# Tuning a minibinder against BrxF

The target was BrxF, a P-loop-containing protein of the BREX-3 system from Thermoanaerobacterium.

Target sequence, possibly a single domain: MLLCENIRDALAILSNEYHKLIIVLTQLDDKAEAVEKISNKYAYDVLNVNLRLSEKLISVPISERWIYVDEYFKKLLNDYKTDVIVLNNIEILFEPHLKVDPLRLLKSVSRYRKIIAIWTGNYTDGVLTYAEPSHPEYRRYKNDDLDFIMVCSNCI

Starting minibinder, 66 residues: MREEVKKIVLEVLRRILKEYENLSGETINRINMFAGYIIDNDYDLDDEEIDEEAEAELREIIKESR

Co-folded model of the target and the binder:
Amino acid sequence: MLLCENIRDALAILSNEYHKLIIVLTQLDDKAEAVEKISNKYAYDVLNVNLRLSEKLISVPISERWIYVDEYFKKLLNDYKTDVIVLNNIEILFEPHLKVDPLRLLKSVSRYRKIIAIWTGNYTDGVLTYAEPSHPEYRRYKNDDLDFIMVCSNCI
Amino acid sequence: MREEVKKIVLEVLRRILKEYENLSGETINRINMFAGYIIDNDYDLDDEEIDEEAEAELREIIKESR
């Protein structure tokens, strides 16, 4: 995992990475500002994942939705034209009934598309987390999982 | 009819999911379950009444989650 001091440095090396993924680590109170700064400076398209994936899933019977999440998510990226796409509001990906590993999905699509993902969580002692251990949506990722670039929101 | 109701529900869904930040995946799943329920059930209501009912129920789901 590469921790960059700012988004500009991360973008400068992004095309050379195996996974063309930048995780922007945010907290709840600074997420909106971080997204605004990135979109204003670079004019990248911003995908609201909660919204756009929900729009596709609500027509699918609830017991079958997990089957289509991966395919629908990948198809959504084709609607966005900028060189880099910003993924915001990714909470739906963590819902256990959808049976998707959020980071693995992000890494998969970033093989062929440059991605900035807005991640609300923590990075402590080499471990990236989402939510808290007692929560069904809790995820933790370490060393071998962390083959991407990270930028903290206060360094945008 | 179902297509018309679906269009209304999608517009409500867009308003709700754009207005609220930091919803959990569980809350979004509940929202999507209820939105699907409205679409699948034939209401004897006009477009405005369906919009108002959908918005009220989705906001209640969010209120209960907080």

The site was mostly helical. Binder helix 1 laid L10, L13, L17 and K18 along target L51, S54, E55 and I58, while its R14 formed a salt bridge with target E55. In the following loop, binder E21 paired with target K31 and hydrogen-bonded to target N89.

Binder helix 2 began with backbone hydrogen bonds from G25 and E26 to target E137. Further along, binder I28 rested on target N50 and I92, binder N32 on target S54 and I58, and binder M33 on target I62.

All structures and binding effects described here were computed, and only experiments could confirm them.

## Design 1

L13F/E21D/E26V came out far behind the starting design in the prediction. Binder F13 kept the leucine's contacts with target S54 and I58. Binder D21, a carbon shorter than glutamate, still reached target N89 but lost the salt bridge to K31. Binder positions 25 and 26 also lost their backbone bonds to target E137, so weaker polar anchoring may explain the drop.

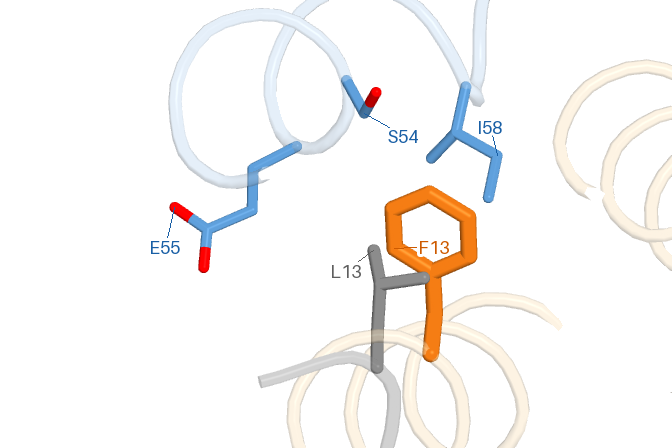
L13F beside target S54, E55 and I58, with the old side chain gray, the new one orange and target residues blue. These views use one predicted model apiece and draw its polar contacts as dashes; some don't hold up in repeat predictions, and the text doesn't count them.

## Design 2

L10K/L13M/G25Q/N32Y greatly underperformed the start in silico. No reliable pose emerged, leaving the new contacts unknown. Binder L10, L13 and N32 had all leaned on target I58, a nonpolar residue that may be poorly served by a lysine's charge or a tyrosine's bulk.

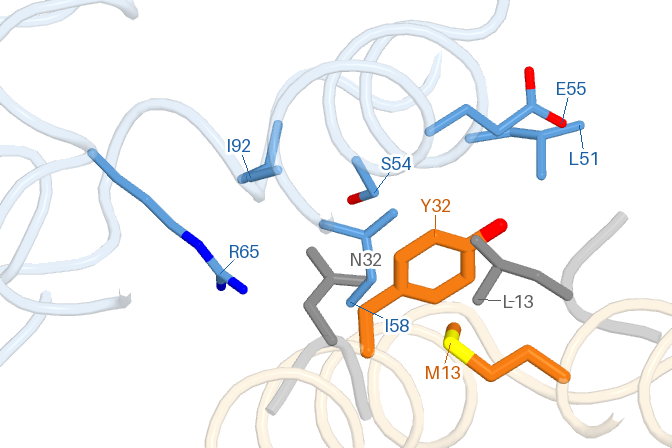
N32Y and L13M near target L51, S54, I58 and R65.

## Design 3

With L17M/K18H/G25H/I28R, the prediction fell far behind the start. The binder could not be placed with confidence. Its I28 had nestled against target N50 and I92, where a long, charged arginine would plausibly be costly to bury.

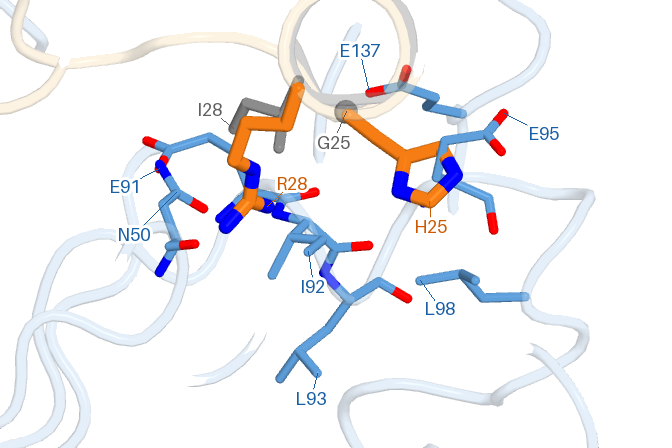
G25H and I28R, laid onto the earlier pose, near target N50, I92 and E137.

## Design 4

N22K/L23K/G25Y/I28L underperformed the start by a wide margin in silico, and its pose was uncertain. Two positive charges entered the binder loop, one where N22 had touched target L28. Tyrosine at binder position 25 may also have obstructed the backbone's approach to target E137.

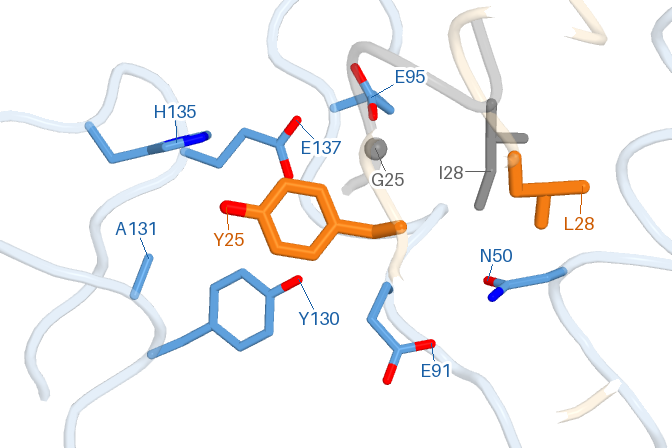
G25Y and I28L among target N50, E91, E95 and E137.

## Design 5

E26H/N32L/M33N came out far ahead of the start in the prediction. Binder L32 gave up the asparagine's hydrogen bond to target S54 but spread across target S54, L57, I58 and R65. Leucine plausibly suited this largely nonpolar patch, which an arginine's carbon stem can help line.

Binder N33 stayed against target I62 and added a hydrogen bond to R65. Binder H26 kept the backbone bond to target E137, gained one to E95, and removed a negative charge near both glutamates. Binder L13, meanwhile, loosened from target S54 and I58. No mutation could be credited alone, and all three were carried forward in the best design so far.

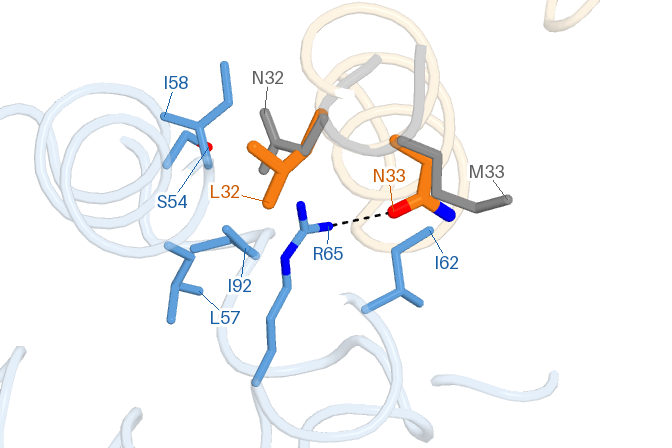
N32L and M33N with target S54, L57, I58, I62 and R65.

## Design 6

Adding E21Q/N29Y/I62V left the binder far behind design 5 in the prediction. Neutral binder Q21 kept the hydrogen bond to target N89 but lost the K31 salt bridge. Binder Y29 reached beyond target E95 to R65, H97, L98 and the backbone of target I62. The binder's own position 62, in helix 3, made no stable target contact. The lost charge pair or an effect on the binder's fold may have outweighed the added contacts.

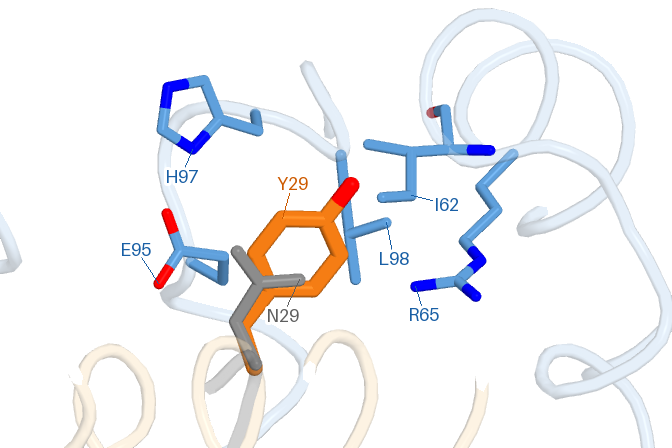
N29Y with target I62, R65, E95, H97 and L98.

## Design 7

R14K/E21L/H26Y/N33I heavily underperformed design 5 in silico and gave no dependable pose. Leucine and isoleucine side chains cannot make the polar links that binder E21 had with target K31 and N89, or binder N33 with target R65, which may have contributed.

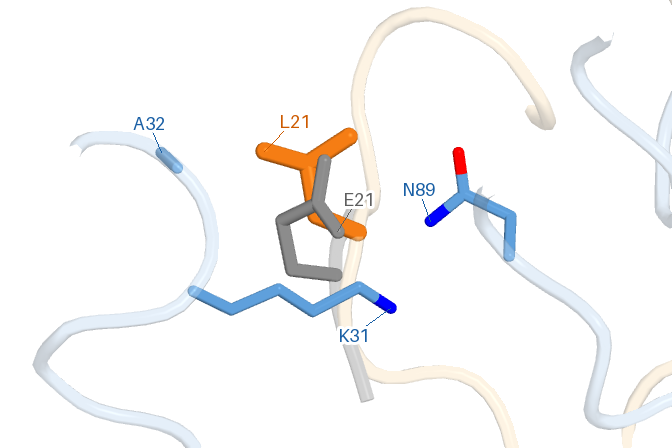
E21L beside target K31, A32 and N89.

## Design 8

The prediction put R14Y/N22Y/S24Y/L32E far behind design 5. Without a trustworthy pose, the causes could only be inferred. Binder position 14 lost the charge that had paired with target E55, and binder position 32 brought a carboxylate to the spot facing nonpolar target L57 and I58.

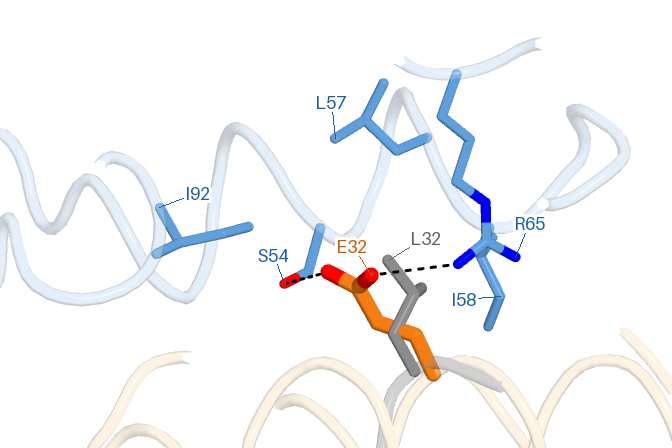
L32E near target S54, L57, I58 and R65.

## Design 9

L13A/E21K/L32F/N33D underperformed design 5 severely in silico, with its placement unresolved. Binder K21 reversed the charge facing target K31, potentially turning attraction into repulsion. A rigid ring at binder position 32 may also have fitted less well than leucine.

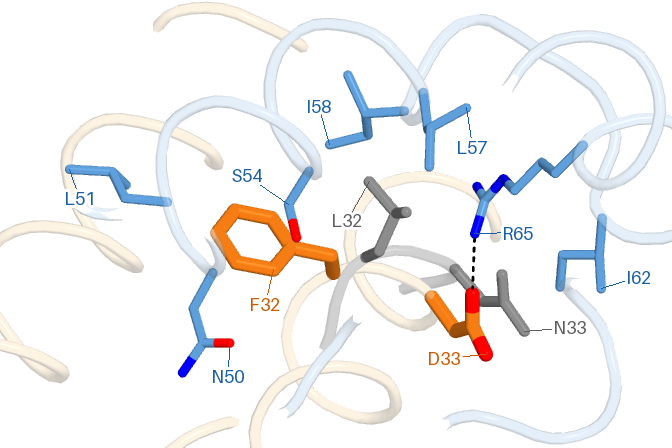
L32F and N33D near target S54, L57, I58, I62 and R65.

## Design 10

L17T/L23Y/G25Y/I28L finished far behind design 5 in the prediction. Like design 4, which shared G25Y/I28L, it had no convincing pose. That cast suspicion on the pair without separating them, while the smaller binder T17 may have covered target L51 less well.

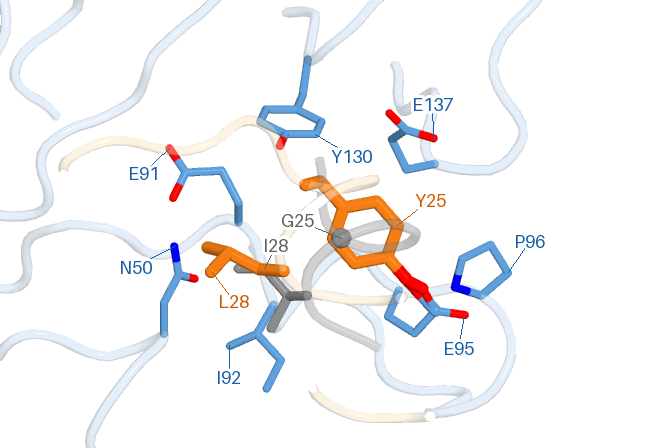
G25Y and I28L with target N50, I92, E95 and E137.

## Design 11

R15K/E21Q/I28V/N29Y came out about level with design 5 in the prediction and was not kept. Binder V28, branched near the backbone like isoleucine, preserved the contacts with target N50 and I92. Binder Y29 added target H97 and L98, perhaps offsetting the salt bridge lost by binder Q21, which now made a backbone hydrogen bond with target K31. Binder position 15 had no lasting target contact. Design 6 also contained E21Q/N29Y, so that pair's outcome apparently depended on the accompanying mutations.

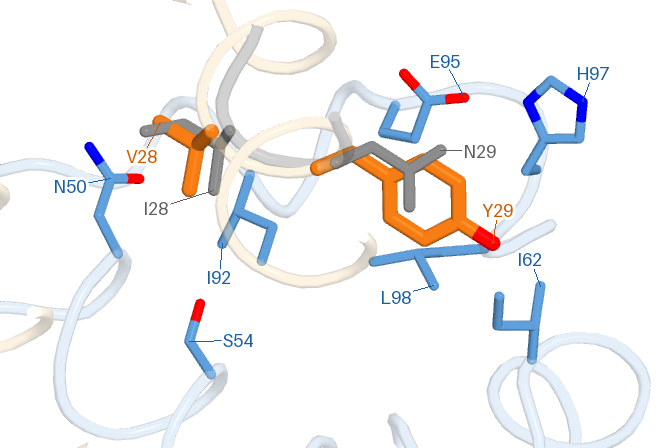
I28V and N29Y with target N50, I92, E95, H97 and L98.

## Design 12

In silico, L13A/L17Y/G25Y/I28T greatly underperformed design 5. Its binding mode was undetermined. Threonine resembles valine in shape, but its hydroxyl may have been unwelcome against target I92, and the large ring replacing binder G25 was an equally plausible cause.

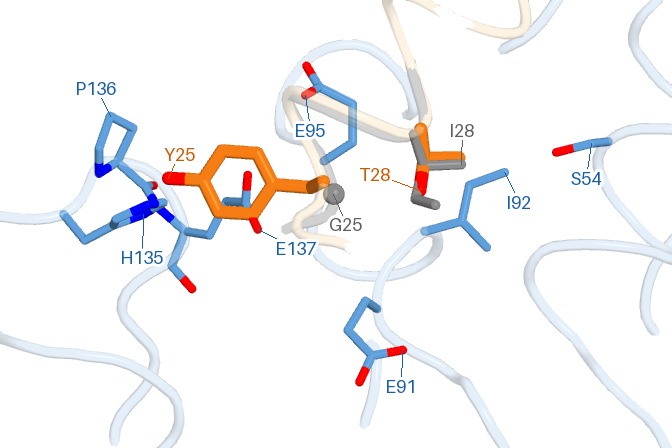
G25Y and I28T, laid onto the earlier pose, near target I92, E95 and E137.

## Design 13

L13F/I28H/N33Y fell far behind design 5 in the prediction. Binder H28 left target I92 and hydrogen-bonded to S54, binder Y33 traded the bond to target R65 for contact with H97, and binder F13 met target I58. The pose shifted, breaking the links from binder K6 to target S59 and binder E21 to target K31. The larger rings seemed to gain local contacts at the expense of distant ones.

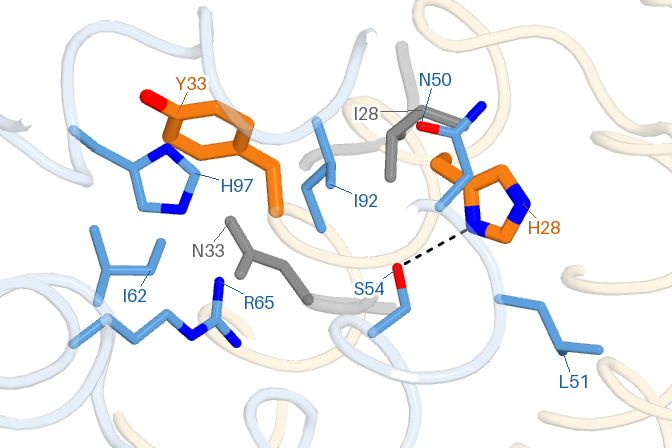
I28H and N33Y with target N50, S54, I62, I92 and H97.

## Design 14

R14Y/K18Y/L23D/N29S underperformed design 5 by a large margin in silico, without a well-defined pose. Binder R14 and K18 had both lain against target L51. Tyrosines offer nonpolar surface too, but could not reproduce the arginine's salt bridge with target E55, one possible reason for the decline.

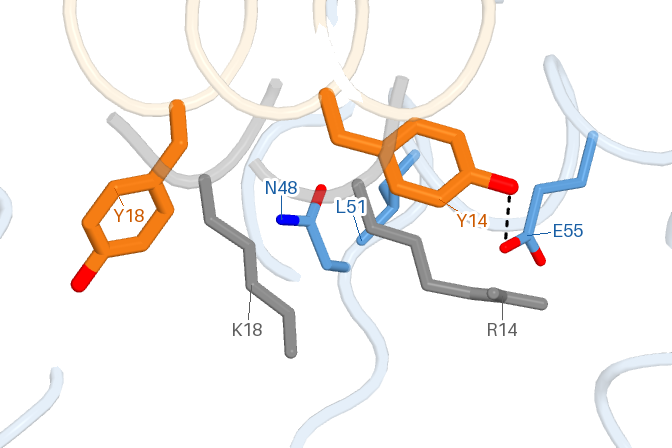
R14Y and K18Y beside target N48, L51 and E55.

## Design 15

With V9M/L23Y/L32W/N33Y, the binder came out far behind design 5 in the prediction. Binder W32 reached target I92, E95, H97 and L98 but abandoned S54 and I58, and binder Y33 lost the bond to target R65. The binder moved, separating its E21 from target K31 and N89. Tryptophan may have been too large for the earlier arrangement.

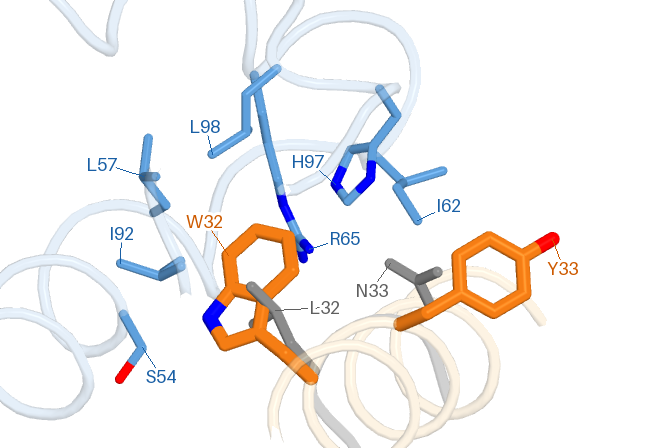
L32W and N33Y near target L57, I62, R65 and L98, with the old binder laid onto the new pose.

## Design 16

R2Y/N29Y/N33T/D42S outperformed design 5 in silico. Where binder N29 had rested only on target E95, Y29 also covered R65, H97 and L98, a broad surface that plausibly suited a flat ring. Binder T33, still small and polar, retained the contact with target I62 and the hydrogen bond to R65.

Binder Y2 added a hydrogen bond to target S59, binder S42 made no persistent contact, and binder K18 eased off target L51. Unlike designs 6 and 11, this one combined Y29 with an intact E21 salt bridge, although no mutation's contribution was isolated. All four were carried forward in the best design so far.

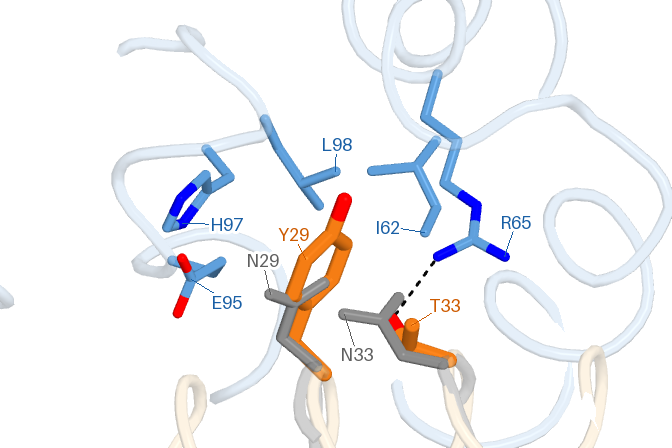
N29Y and N33T with target I62, R65, E95, H97 and L98.

## Design 17

Y2H/L10H/K18W/G25M dropped far behind design 16 in the prediction and could not be positioned reliably. Polar histidine replaced the binder leucine that had covered target E55 and I58. Methionine at binder position 25, though flexible, may have crowded the backbone contact with target E137.

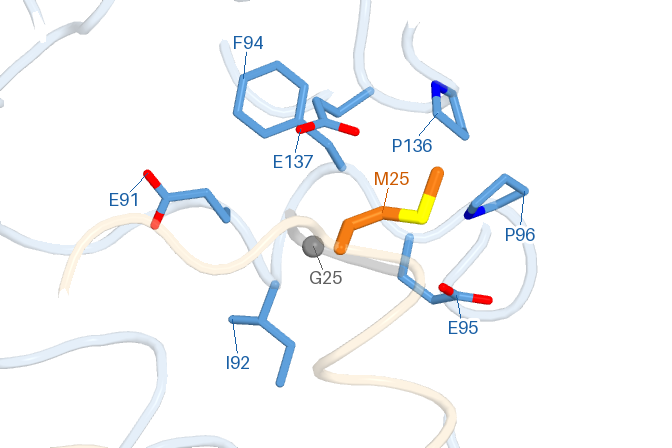
G25M among target E91, I92, E95 and E137.

## Design 18

L13P/E21R/I28Y strongly underperformed design 16 in silico. Binder R21 left target K31 and N89 for N48 and L51, close to the like charge of target R52. Binder Y28 exchanged target I92 for L51 and S54, and the hydrogen bonds from binder Y2 and T33 disappeared. Proline, lacking a backbone hydrogen bond donor, may also have disturbed helix 1.

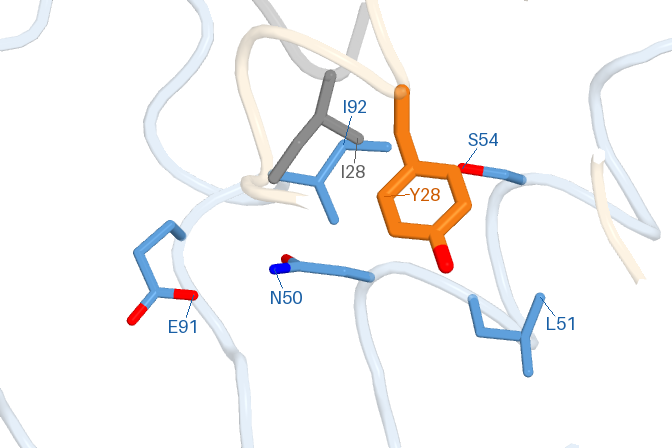
I28Y with target N50, L51, S54 and I92.

## Design 19

The prediction placed L13F/L17K/L32F/A35E far behind design 16. No credible pose was found. Binder K17 and E35 introduced charges at positions that had faced target L51 and I58, possibly a poor match for those nonpolar side chains, while binder F32 added bulk nearby.

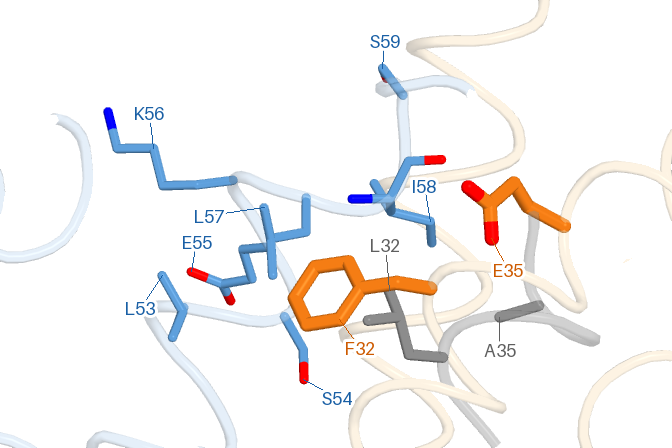
L32F and A35E, laid onto the earlier pose, near target S54, L57 and I58.

## What BrxF wanted from a binder

Design 16 was the best overall, far ahead of the start in the prediction and with a confidently modelled interface. It carried R2Y/E26H/N29Y/N32L/M33T/D42S.

Final sequence: MYEEVKKIVLEVLRRILKEYENLSGHTIYRILTFAGYIIDNSYDLDDEEIDEEAEAELREIIKESR

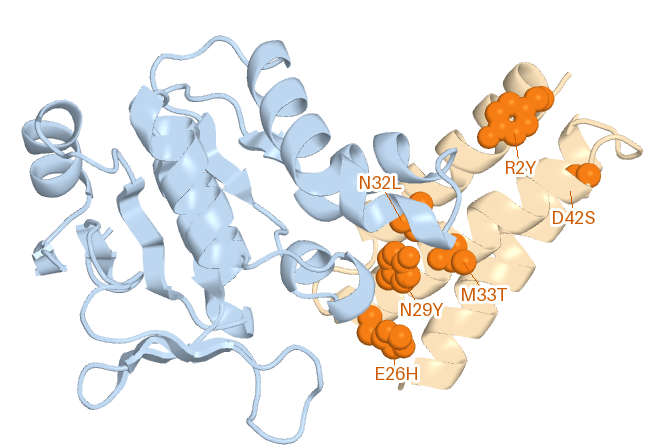
The final complex, with the target pale blue, the binder pale orange and side chains that differ from the start as orange spheres.

The predictions favored a center of medium-sized nonpolar side chains: binder L10 and I39 on target I58, binder L17 on target L51, binder L32 across target S54, L57, I58 and R65, and isoleucine or perhaps valine at binder position 28 against target N50 and I92. An aromatic ring found room at binder position 29, over target H97 and L98.

Around that center, they favored complementary charges, with binder R14 facing target E55 and binder E21 facing target K31. Hydrogen bonds completed the rim, from binder Y2 and K6 to target S59, binder H26 to target E95, and a small polar residue, asparagine or threonine, at binder position 33 to target R65. Glycine was preferred at binder position 25, beside target E137, as every design replacing it lacked a reliable pose.

Because mutations always came in groups, these preferences remained inferences. Within that limit, the predictions argued against aromatic rings at binder positions 28, 32 and 33, new charges in the nonpolar center, a positive charge at position 21, and any added bulk at position 25.